Side-chain swaps in a minibinder for a MarR family regulator

The target is a MarR family winged helix-turn-helix transcriptional regulator from an unclassified Bosea.

Target sequence: MKTEDMLIGALLRVPAQAIQRRLIKELNASGFDELRLPHMAVLQFPGPDGVRPGTLAERAGMSKQAMNQLLRSLEASGYIARSDLPGESGARVIRLTERGDAAFSKMVESLRDIEREWRAELGSERFGQLKALLFHVWDSPLAR

Starting minibinder: MDAWDRYWELSQKLRDFAKFARGEMGLEEANRAFNEASETFFKLFRRAVREGNEELMFALLLIMIHIIHLYRRGWRRR

The two are predicted to dock like this:
Amino acid sequence: MKTEDMLIGALLRVPAQAIQRRLIKELNASGFDELRLPHMAVLQFPGPDGVRPGTLAERAGMSKQAMNQLLRSLEASGYIARSDLPGESGARVIRLTERGDAAFSKMVESLRDIEREWRAELGSERFGQLKALLFHVWDSPLAR
Amino acid sequence: MDAWDRYWELSQKLRDFAKFARGEMGLEEANRAFNEASETFFKLFRRAVREGNEELMFALLLIMIHIIHLYRRGWRRR
Repeated sequence: MKTEDMLIGALLRVPAQAIQRRLIKELNASGFDELRLPHMAVLQFPGPDGVRPGTLAERAGMSKQAMNQLLRSLEASGYIARSDLPGESGARVIRLTERGDAAFSKMVESLRDIEREWRAELGSERFGQLKALLFHVWDSPLAR
Repeated sequence: MDAWDRYWELSQKLRDFAKFARGEMGLEEANRAFNEASETFFKLFRRAVREGNEELMFALLLIMIHIIHLYRRGWRRR
């Protein structure tokens, strides 16, 4: 198959979908197989200071009841914990546990691993050229 | 506004977080940018869930993993 036989839409979509499948596969293989897309979305947002469940529900556009179900699932699996705010008895925030931080770190590591593999397959120079071209498109009206 | 126009706007915030990760942005400015990115993310993610748009859900997850990674790096430099 020659390059001229391919349109760029297919050339972009197939690798992008492979990246998506690889991320899910890596999380499952590393023992984070309880996480679903809504869990992954929510898991990203307890920052260093934590977040109140009501704030997260409001941001996510979910009822407090639906958010609490998600949070209970994440808590039962050990990804988050609830804690009191300093000096505010009864005011609870959610924070990532060590396991929750590990799950997020695995997401980042998986994406970095993919780039390292592409660099190895294509060569550092050609991979750098690919990223520069994609960045040019990204930083232009073509991506608008 | 089209959801992908909003996605594009969210992706442009990578510029801010790259600066923060390099120590070229103050914490208060970075926190404000993160709150804006978070609000945009949740609006789009809720829309994607409502519409069954899995492609947009994954795009949003990938871009927020990237933003949060850079944001945490900026925190660690402090």

Every structure and effect described here comes from a model's prediction of the interface, and none is measured.

1. We begin with E55D, which ranks about the same as the starting design. Glu55, in the binder's third helix, forms a salt bridge with the target's Arg13, and the shorter aspartate still makes it. Either acid seems to serve, and we keep the starting design.

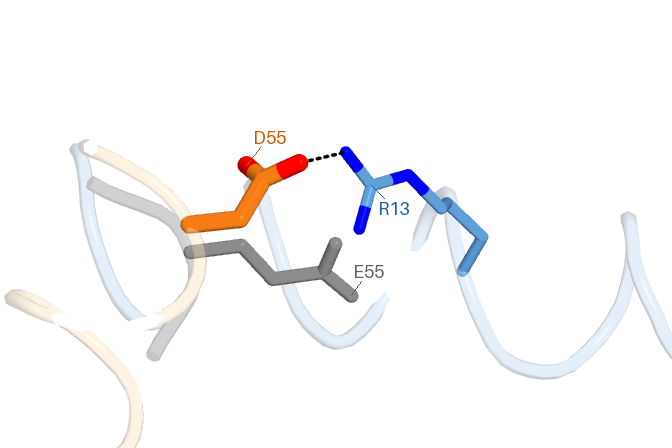
E55D near the target's Arg13, with the old side chain gray, the new one orange and target residues blue. In every panel, a dashed line is a polar contact in that particular model; a bond that most other predictions lack is treated as absent in the text.

2. Next come F58D, H69S and R72L, all in the third helix. This design ranks far worse, and the model cannot place it reliably. Originally, Phe58 lies against the target's Gln20, Ile24 and Leu37, His69 touches its Val108 and hydrogen bonds to its Arg112, and Arg72 pairs with its Asp101. A charge in a greasy patch could hurt, as could losing the polar links, but we cannot separate them here.

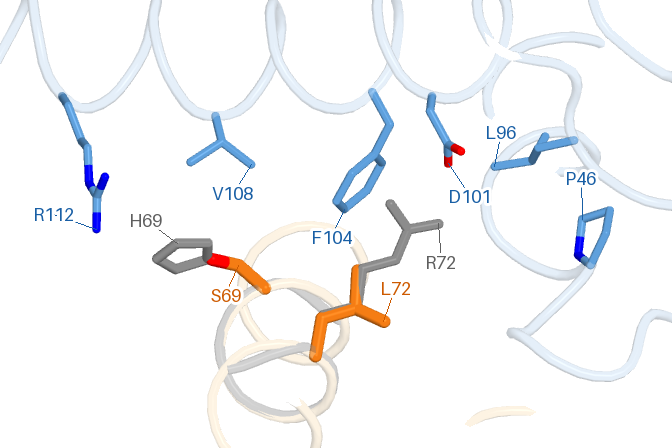
R72L and H69S overlaid on the earlier pose, with target Asp101, Phe104, Val108 and Arg112.

3. S11W, in the first helix, comes out far behind the starting design in the prediction. Serine only grazes the target's Trp138, and the much bigger tryptophan does no more. Elsewhere, binder Asn35 gains contact with target Arg59, and binder Arg73 moves away from the like charge of target Arg112. These contacts do not explain the loss.

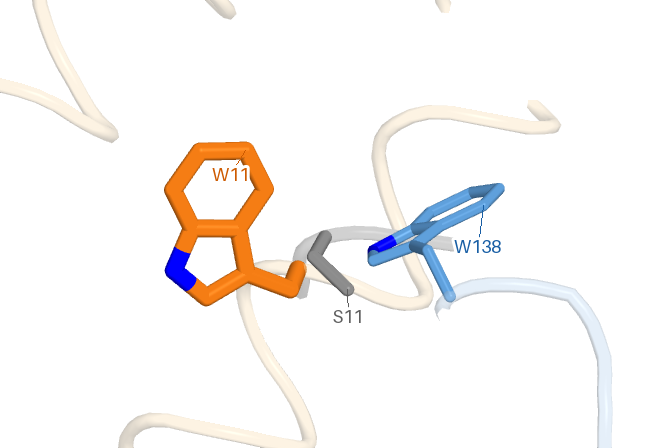
S11W beside the target's Trp138.

4. The pair Q12K and R46L is predicted to weaken binding. Where Gln12 only brushes the target's Trp138, lysine rests on it and hydrogen bonds to its backbone. In the second helix, position 46 trades the target's Gly61 for its Met62. Arginine may suit that loop better than leucine, but neither swap is tested alone, and we keep neither.

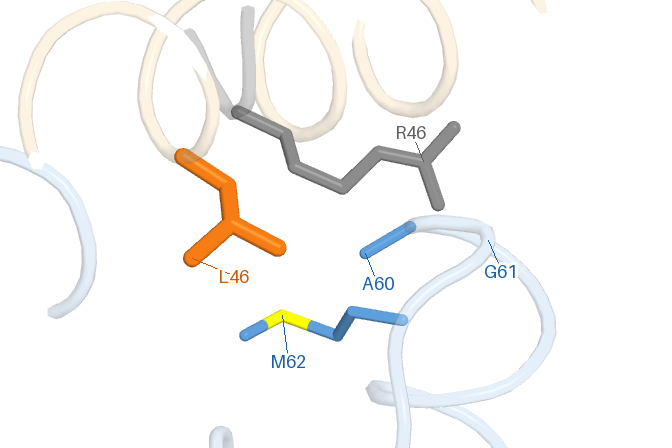
R46L with the target's Ala60, Gly61 and Met62.

5. Now take F58L, which ranks better than the starting design. Leucine meets the same target residues as phenylalanine: Gln20, Ile24 and Leu37. With the partners unchanged, my inference is that a smaller hydrophobic side chain fits this patch more comfortably than a rigid ring. This becomes the best design so far.

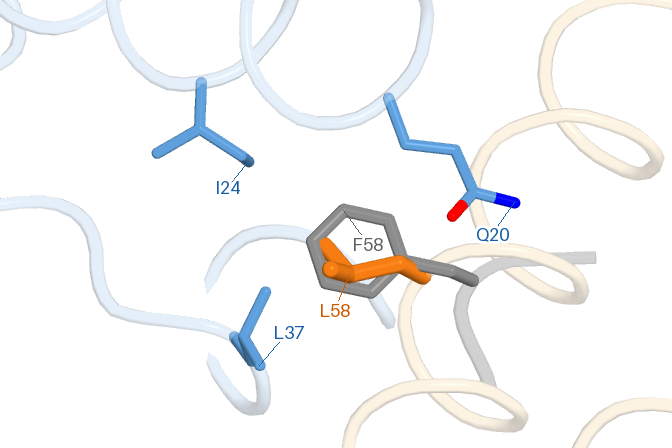
F58L among the target's Gln20, Ile24 and Leu37.

6. Combining E39D, F42E and R72L is predicted to be very damaging, and no dependable binding arrangement emerges. Binder Glu39 hardly reaches the target's Arg59, but binder Phe42 nestles among the target's Phe45, Leu56, Arg59 and Ala60. Burying an acid there is probably costly, although the design also gives up the Arg72 salt bridge to target Asp101.

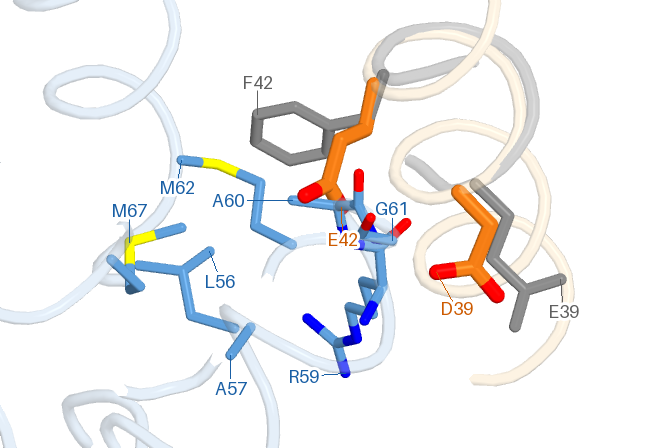
F42E and E39D overlaid on the earlier pose, near target Leu56, Arg59 and Ala60.

7. With N35D, F45L and R72H, the design ranks worse than the best so far. Asp35 turns a hydrogen bond with the target's Arg59 into a salt bridge. However, binder Phe45 covers the target's Leu37, Pro38 and Ala41, while leucine just skims that alanine. His72 stays against target Phe104 but loses target Asp101. The losses apparently outweigh the new charge pair.

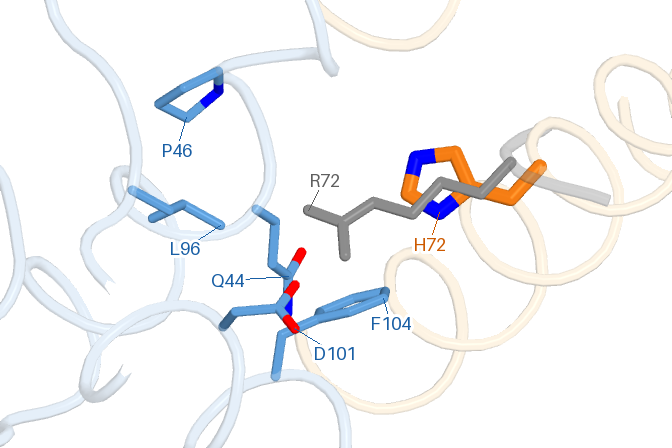
R72H with the target's Gln44, Asp101 and Phe104.

8. R72I on its own comes out far behind, leaving the model unsure where the binder sits. Arginine does two jobs here: it lies along the target's Phe104, and its charged tip pairs with the target's Asp101. Isoleucine is short, branched and neutral. This isolates position 72, and suggests that replacing the arginine contributes to the drops in designs 2, 6 and 7.

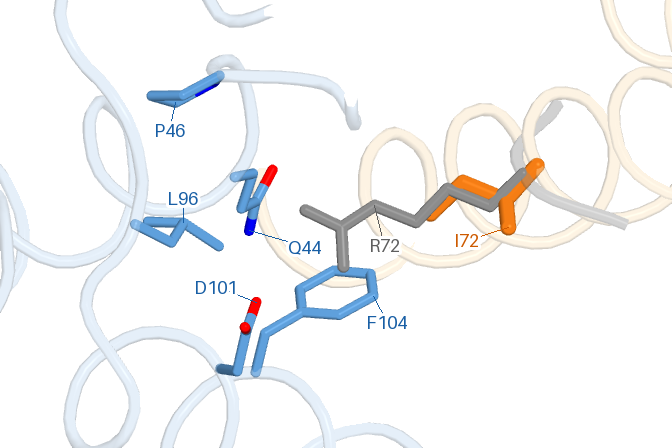
R72I with the target's Pro46, Leu96, Asp101 and Phe104.

9. A59R together with L62K ranks far worse, with no trustworthy placement on the target. Binder Ala59 sits at the fringe of the target's Gln20, while binder Leu62 contacts both that glutamine and the target's Leu111. Two long, positive side chains may crowd this spot or bury charge, though we cannot say which swap matters more.

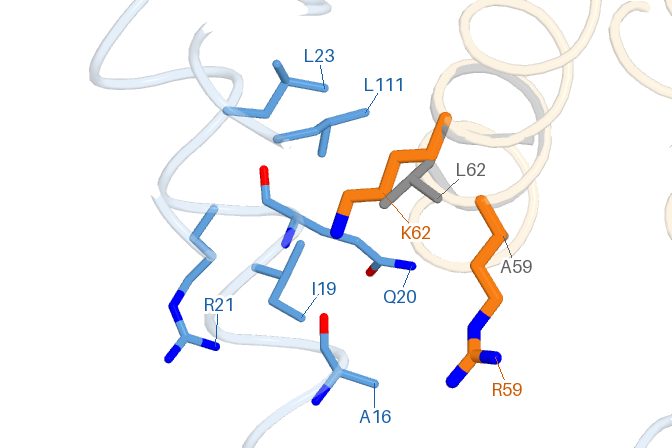
L62K and A59R overlaid on the earlier pose, near target Ile19, Gln20, Leu23 and Leu111.

10. E54D is predicted to be tolerated, ranking level with the best design so far. Glu54, early in the third helix, has only a glancing contact with the target's Leu37, and aspartate has no lasting partner. Little seems to be at stake, so we continue with design 5.

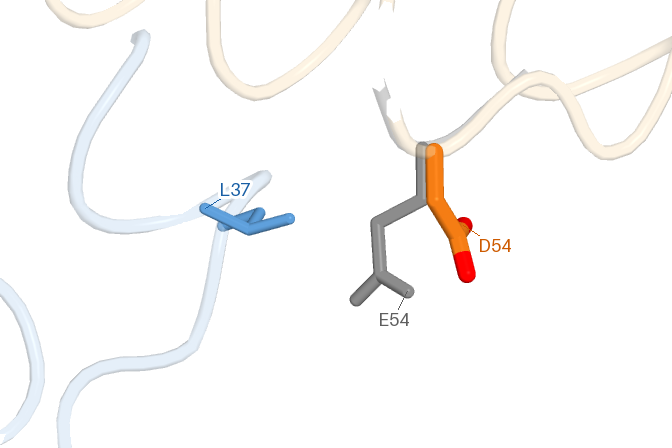
E54D near the target's Leu37.

11. The combination R15N, F45W and R46A is predicted to weaken binding. Asn15 stays on the target's Trp138 but forfeits the salt bridge to its Asp139. Trp45 keeps the target's Leu37 and Ala41 while losing its Pro38. Ala46 gives up arginine's hydrogen bond to the backbone of target Ala60 and its contact with target Gly61. Each swap removes something, so any could contribute.

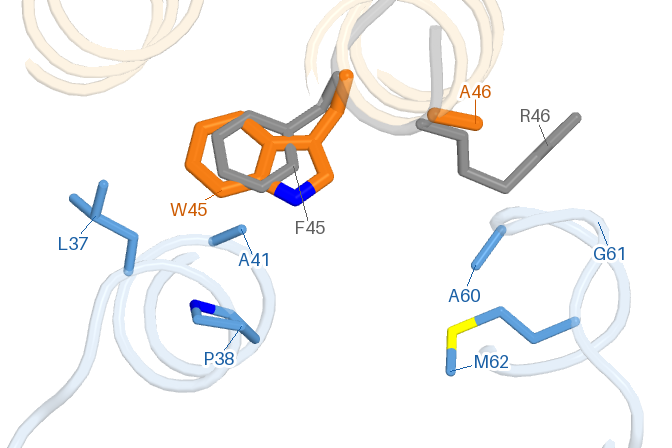
F45W and R46A with target Leu37, Pro38, Ala41, Ala60 and Gly61.

12. R46F, L62F and R72L together come out far behind in the prediction. Phe46 loses the backbone hydrogen bond but spreads over the target's Pro38, Ala41, Val42, Ala60, Met62 and Leu70, and Phe62 adds the target's Ile19. Leu72, meanwhile, has no stable partner. Broader hydrophobic contact does not rescue this design, and design 8 makes the missing Arg72 a likely cause.

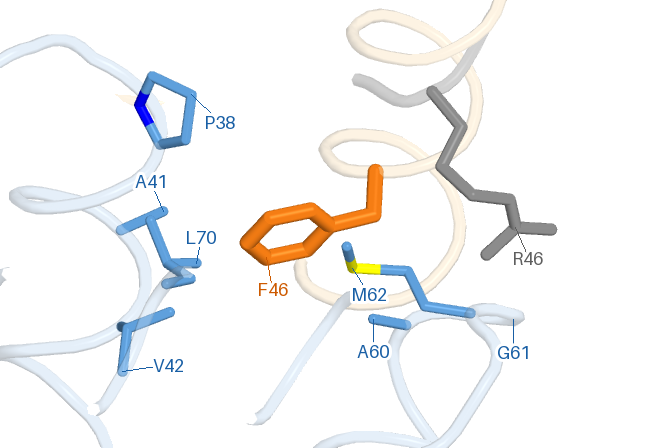
R46F among target Pro38, Ala41, Val42, Ala60, Met62 and Leu70.

13. Then we have F41V, F42R and R72T, a design that ranks far worse and has no convincing docked structure. The binder's Phe41 and Phe42 both press on the target's Phe45, and Phe42 also contacts its Arg59. Valine shrinks one ring away, and arginine brings a positive charge toward another. Since binder Arg72 goes too, their own cost is uncertain.

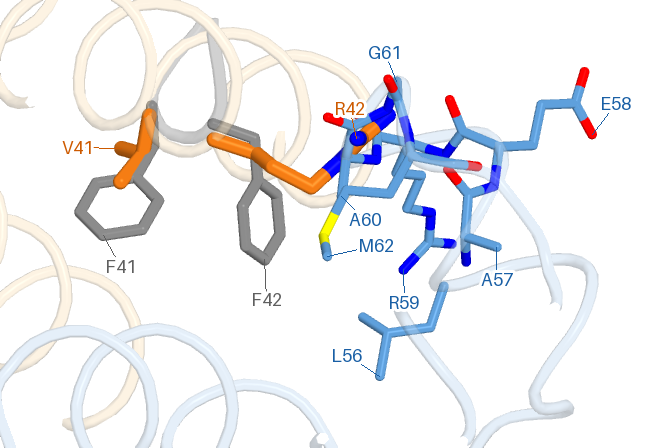
F42R and F41V overlaid on the earlier pose, near target Leu56, Arg59 and Ala60.

14. I65L leaves the ranking essentially unchanged. Like isoleucine, leucine sits against the target's Phe104, Met107 and Val108, with a backbone hydrogen bond to its Gln44. It also reaches target Leu111, while binder Met64 loses contact with target Gln44. The site appears to accept either hydrophobic shape, and Ile65 stays.

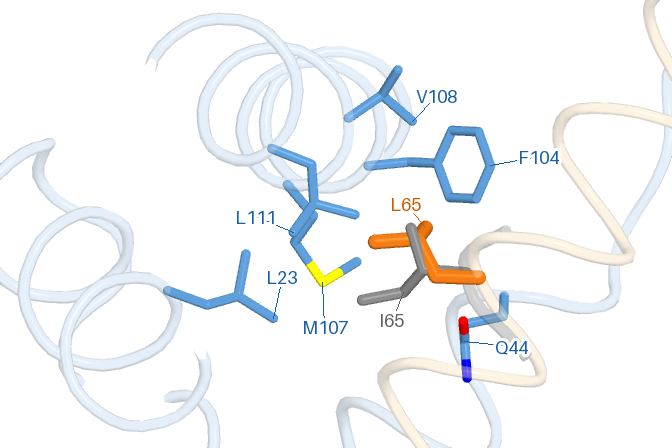
I65L with target Gln44, Phe104, Met107, Val108 and Leu111.

15. A59S with I68N is predicted to strengthen binding. Ser59 hydrogen bonds to the target's Gln20, which alanine hardly reaches. Ile68 lies against the target's Gln44 and Phe104; asparagine keeps the phenylalanine contact and hydrogen bonds to the glutamine's backbone. Binder Trp75 also picks up target Asp49. Small polar groups seem to find ready partners here, though the credit belongs to the pair. We carry both forward as the best design so far.

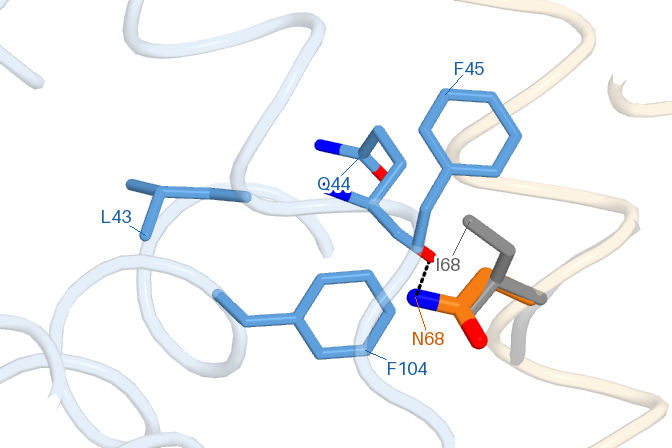
I68N with the target's Leu43, Gln44, Phe45 and Phe104.

16. R15Y and I65E rank far worse than design 15. Tyr15 remains on the target's Trp138, but its link to target Asp139 changes from a salt bridge to a hydrogen bond. Glu65 lies among the target's Phe104, Met107 and Val108, hydrogen bonding to the backbone of its Ser105 and Met107. Those bonds may not repay the burial of a charge. The second helix also loses contacts with target Arg59 and Gly61.

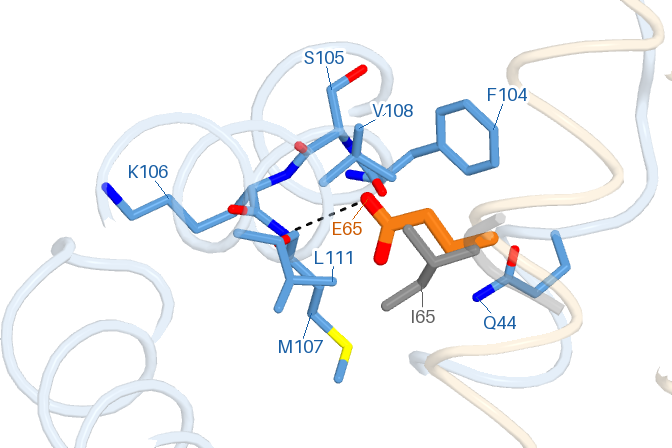
I65E with target Phe104, Ser105, Met107 and Val108.

17. Q12S, F42W and L62I come out ahead of design 15 in the prediction. Ser12, like glutamine, only brushes the target's Trp138. Trp42 keeps the target's Phe45, Arg59 and Ala60, trading its Leu56 for its Ala41 and Val42. Ile62 holds target Gln20 and regains target Leu111. Binder Ser11 and Glu55 gain hydrogen bonds to target Trp138 and Gln17, respectively, while binder Ser59 loses its bond to target Gln20. Fuller hydrophobic packing is a plausible reason, though no swap is isolated. All three enter the best design so far.

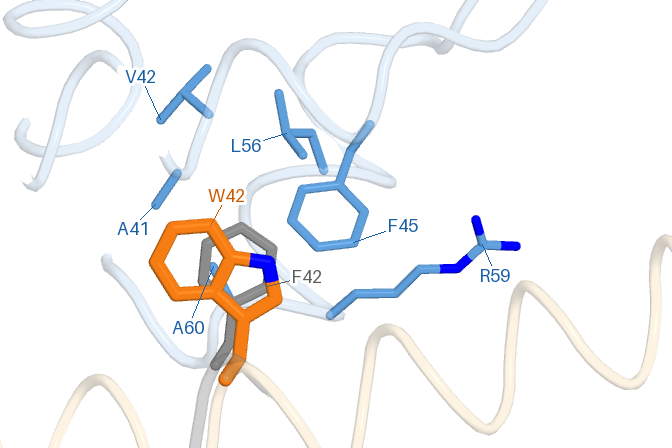
F42W among target Ala41, Val42, Phe45, Leu56, Arg59 and Ala60.

18. L58M, L61K and I65Q are predicted to be very damaging relative to design 17, and the model settles on no reliable complex. Binder Leu58 and Leu61 share the target's Leu37, Leu61 also covers its Met40 and Ala41, and binder Ile65 meets its Phe104, Met107 and Val108. Methionine is a mild change, so I suspect the polar lysine and glutamine on this greasy face.

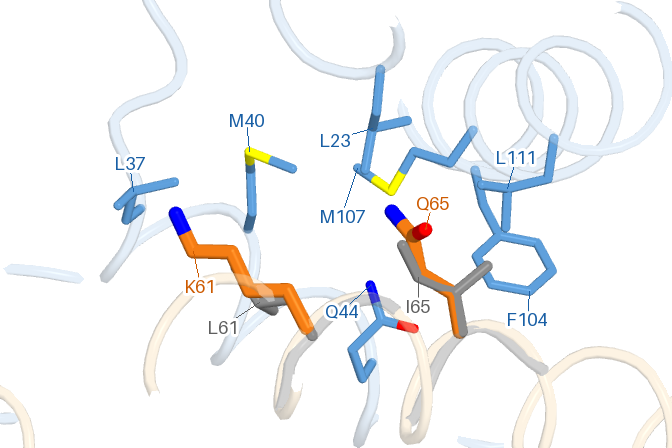
I65Q and L61K overlaid on the earlier pose, near target Leu37, Met40, Phe104 and Met107.

The best design overall is design 17, which ranks far better than the start and has a confidently predicted interface. It carries Q12S, F42W, F58L, A59S, L62I and I68N.

Final sequence: MDAWDRYWELSSKLRDFAKFARGEMGLEEANRAFNEASETFWKLFRRAVREGNEELMLSLLIIMIHINHLYRRGWRRR

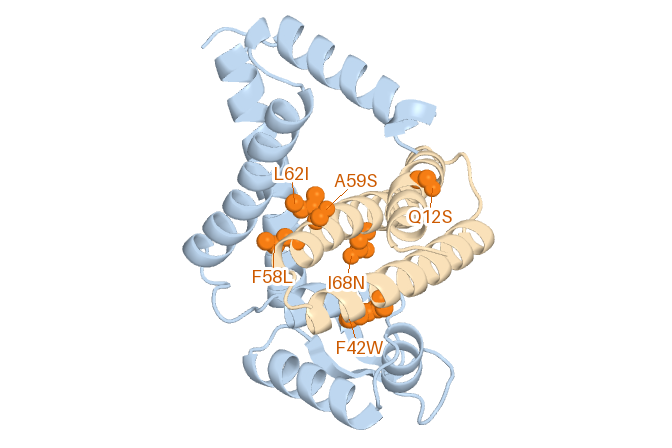
The final complex, with the target pale blue, the binder pale orange and side chains changed from the start as orange spheres.

So what does this target want? The predictions favor a hydrophobic stripe on the binder's third helix, with Leu58, Leu61, Ile62 and Ile65 facing the target's Ile24, Leu37, Met40, Phe104, Met107 and Leu111. Leucine ranks above phenylalanine at 58 and matches isoleucine at 65. On the second helix, they favor aromatics at 41, 42 and 45, against the target's Leu37, Ala41 and Phe45.

Around that core, they favor matched polar partners. The clearest is binder Arg72, reaching target Asp101 across Phe104. With less direct evidence, they support binder Arg15 for target Asp139, binder Arg46 for the backbone of target Ala60, and binder Asn68 for target Gln44, introduced alongside Ser59. Either acid at 55 serves the target's Arg13.

The predictions argue against replacing the binder's Arg72 and against tryptophan at its position 11. They also disfavor charges at 42, 58, 61, 62 and 65, although those always arrive with other swaps. Extra contacts alone are no guide: the favored designs refine the hydrophobic fit while keeping the salt bridges around it.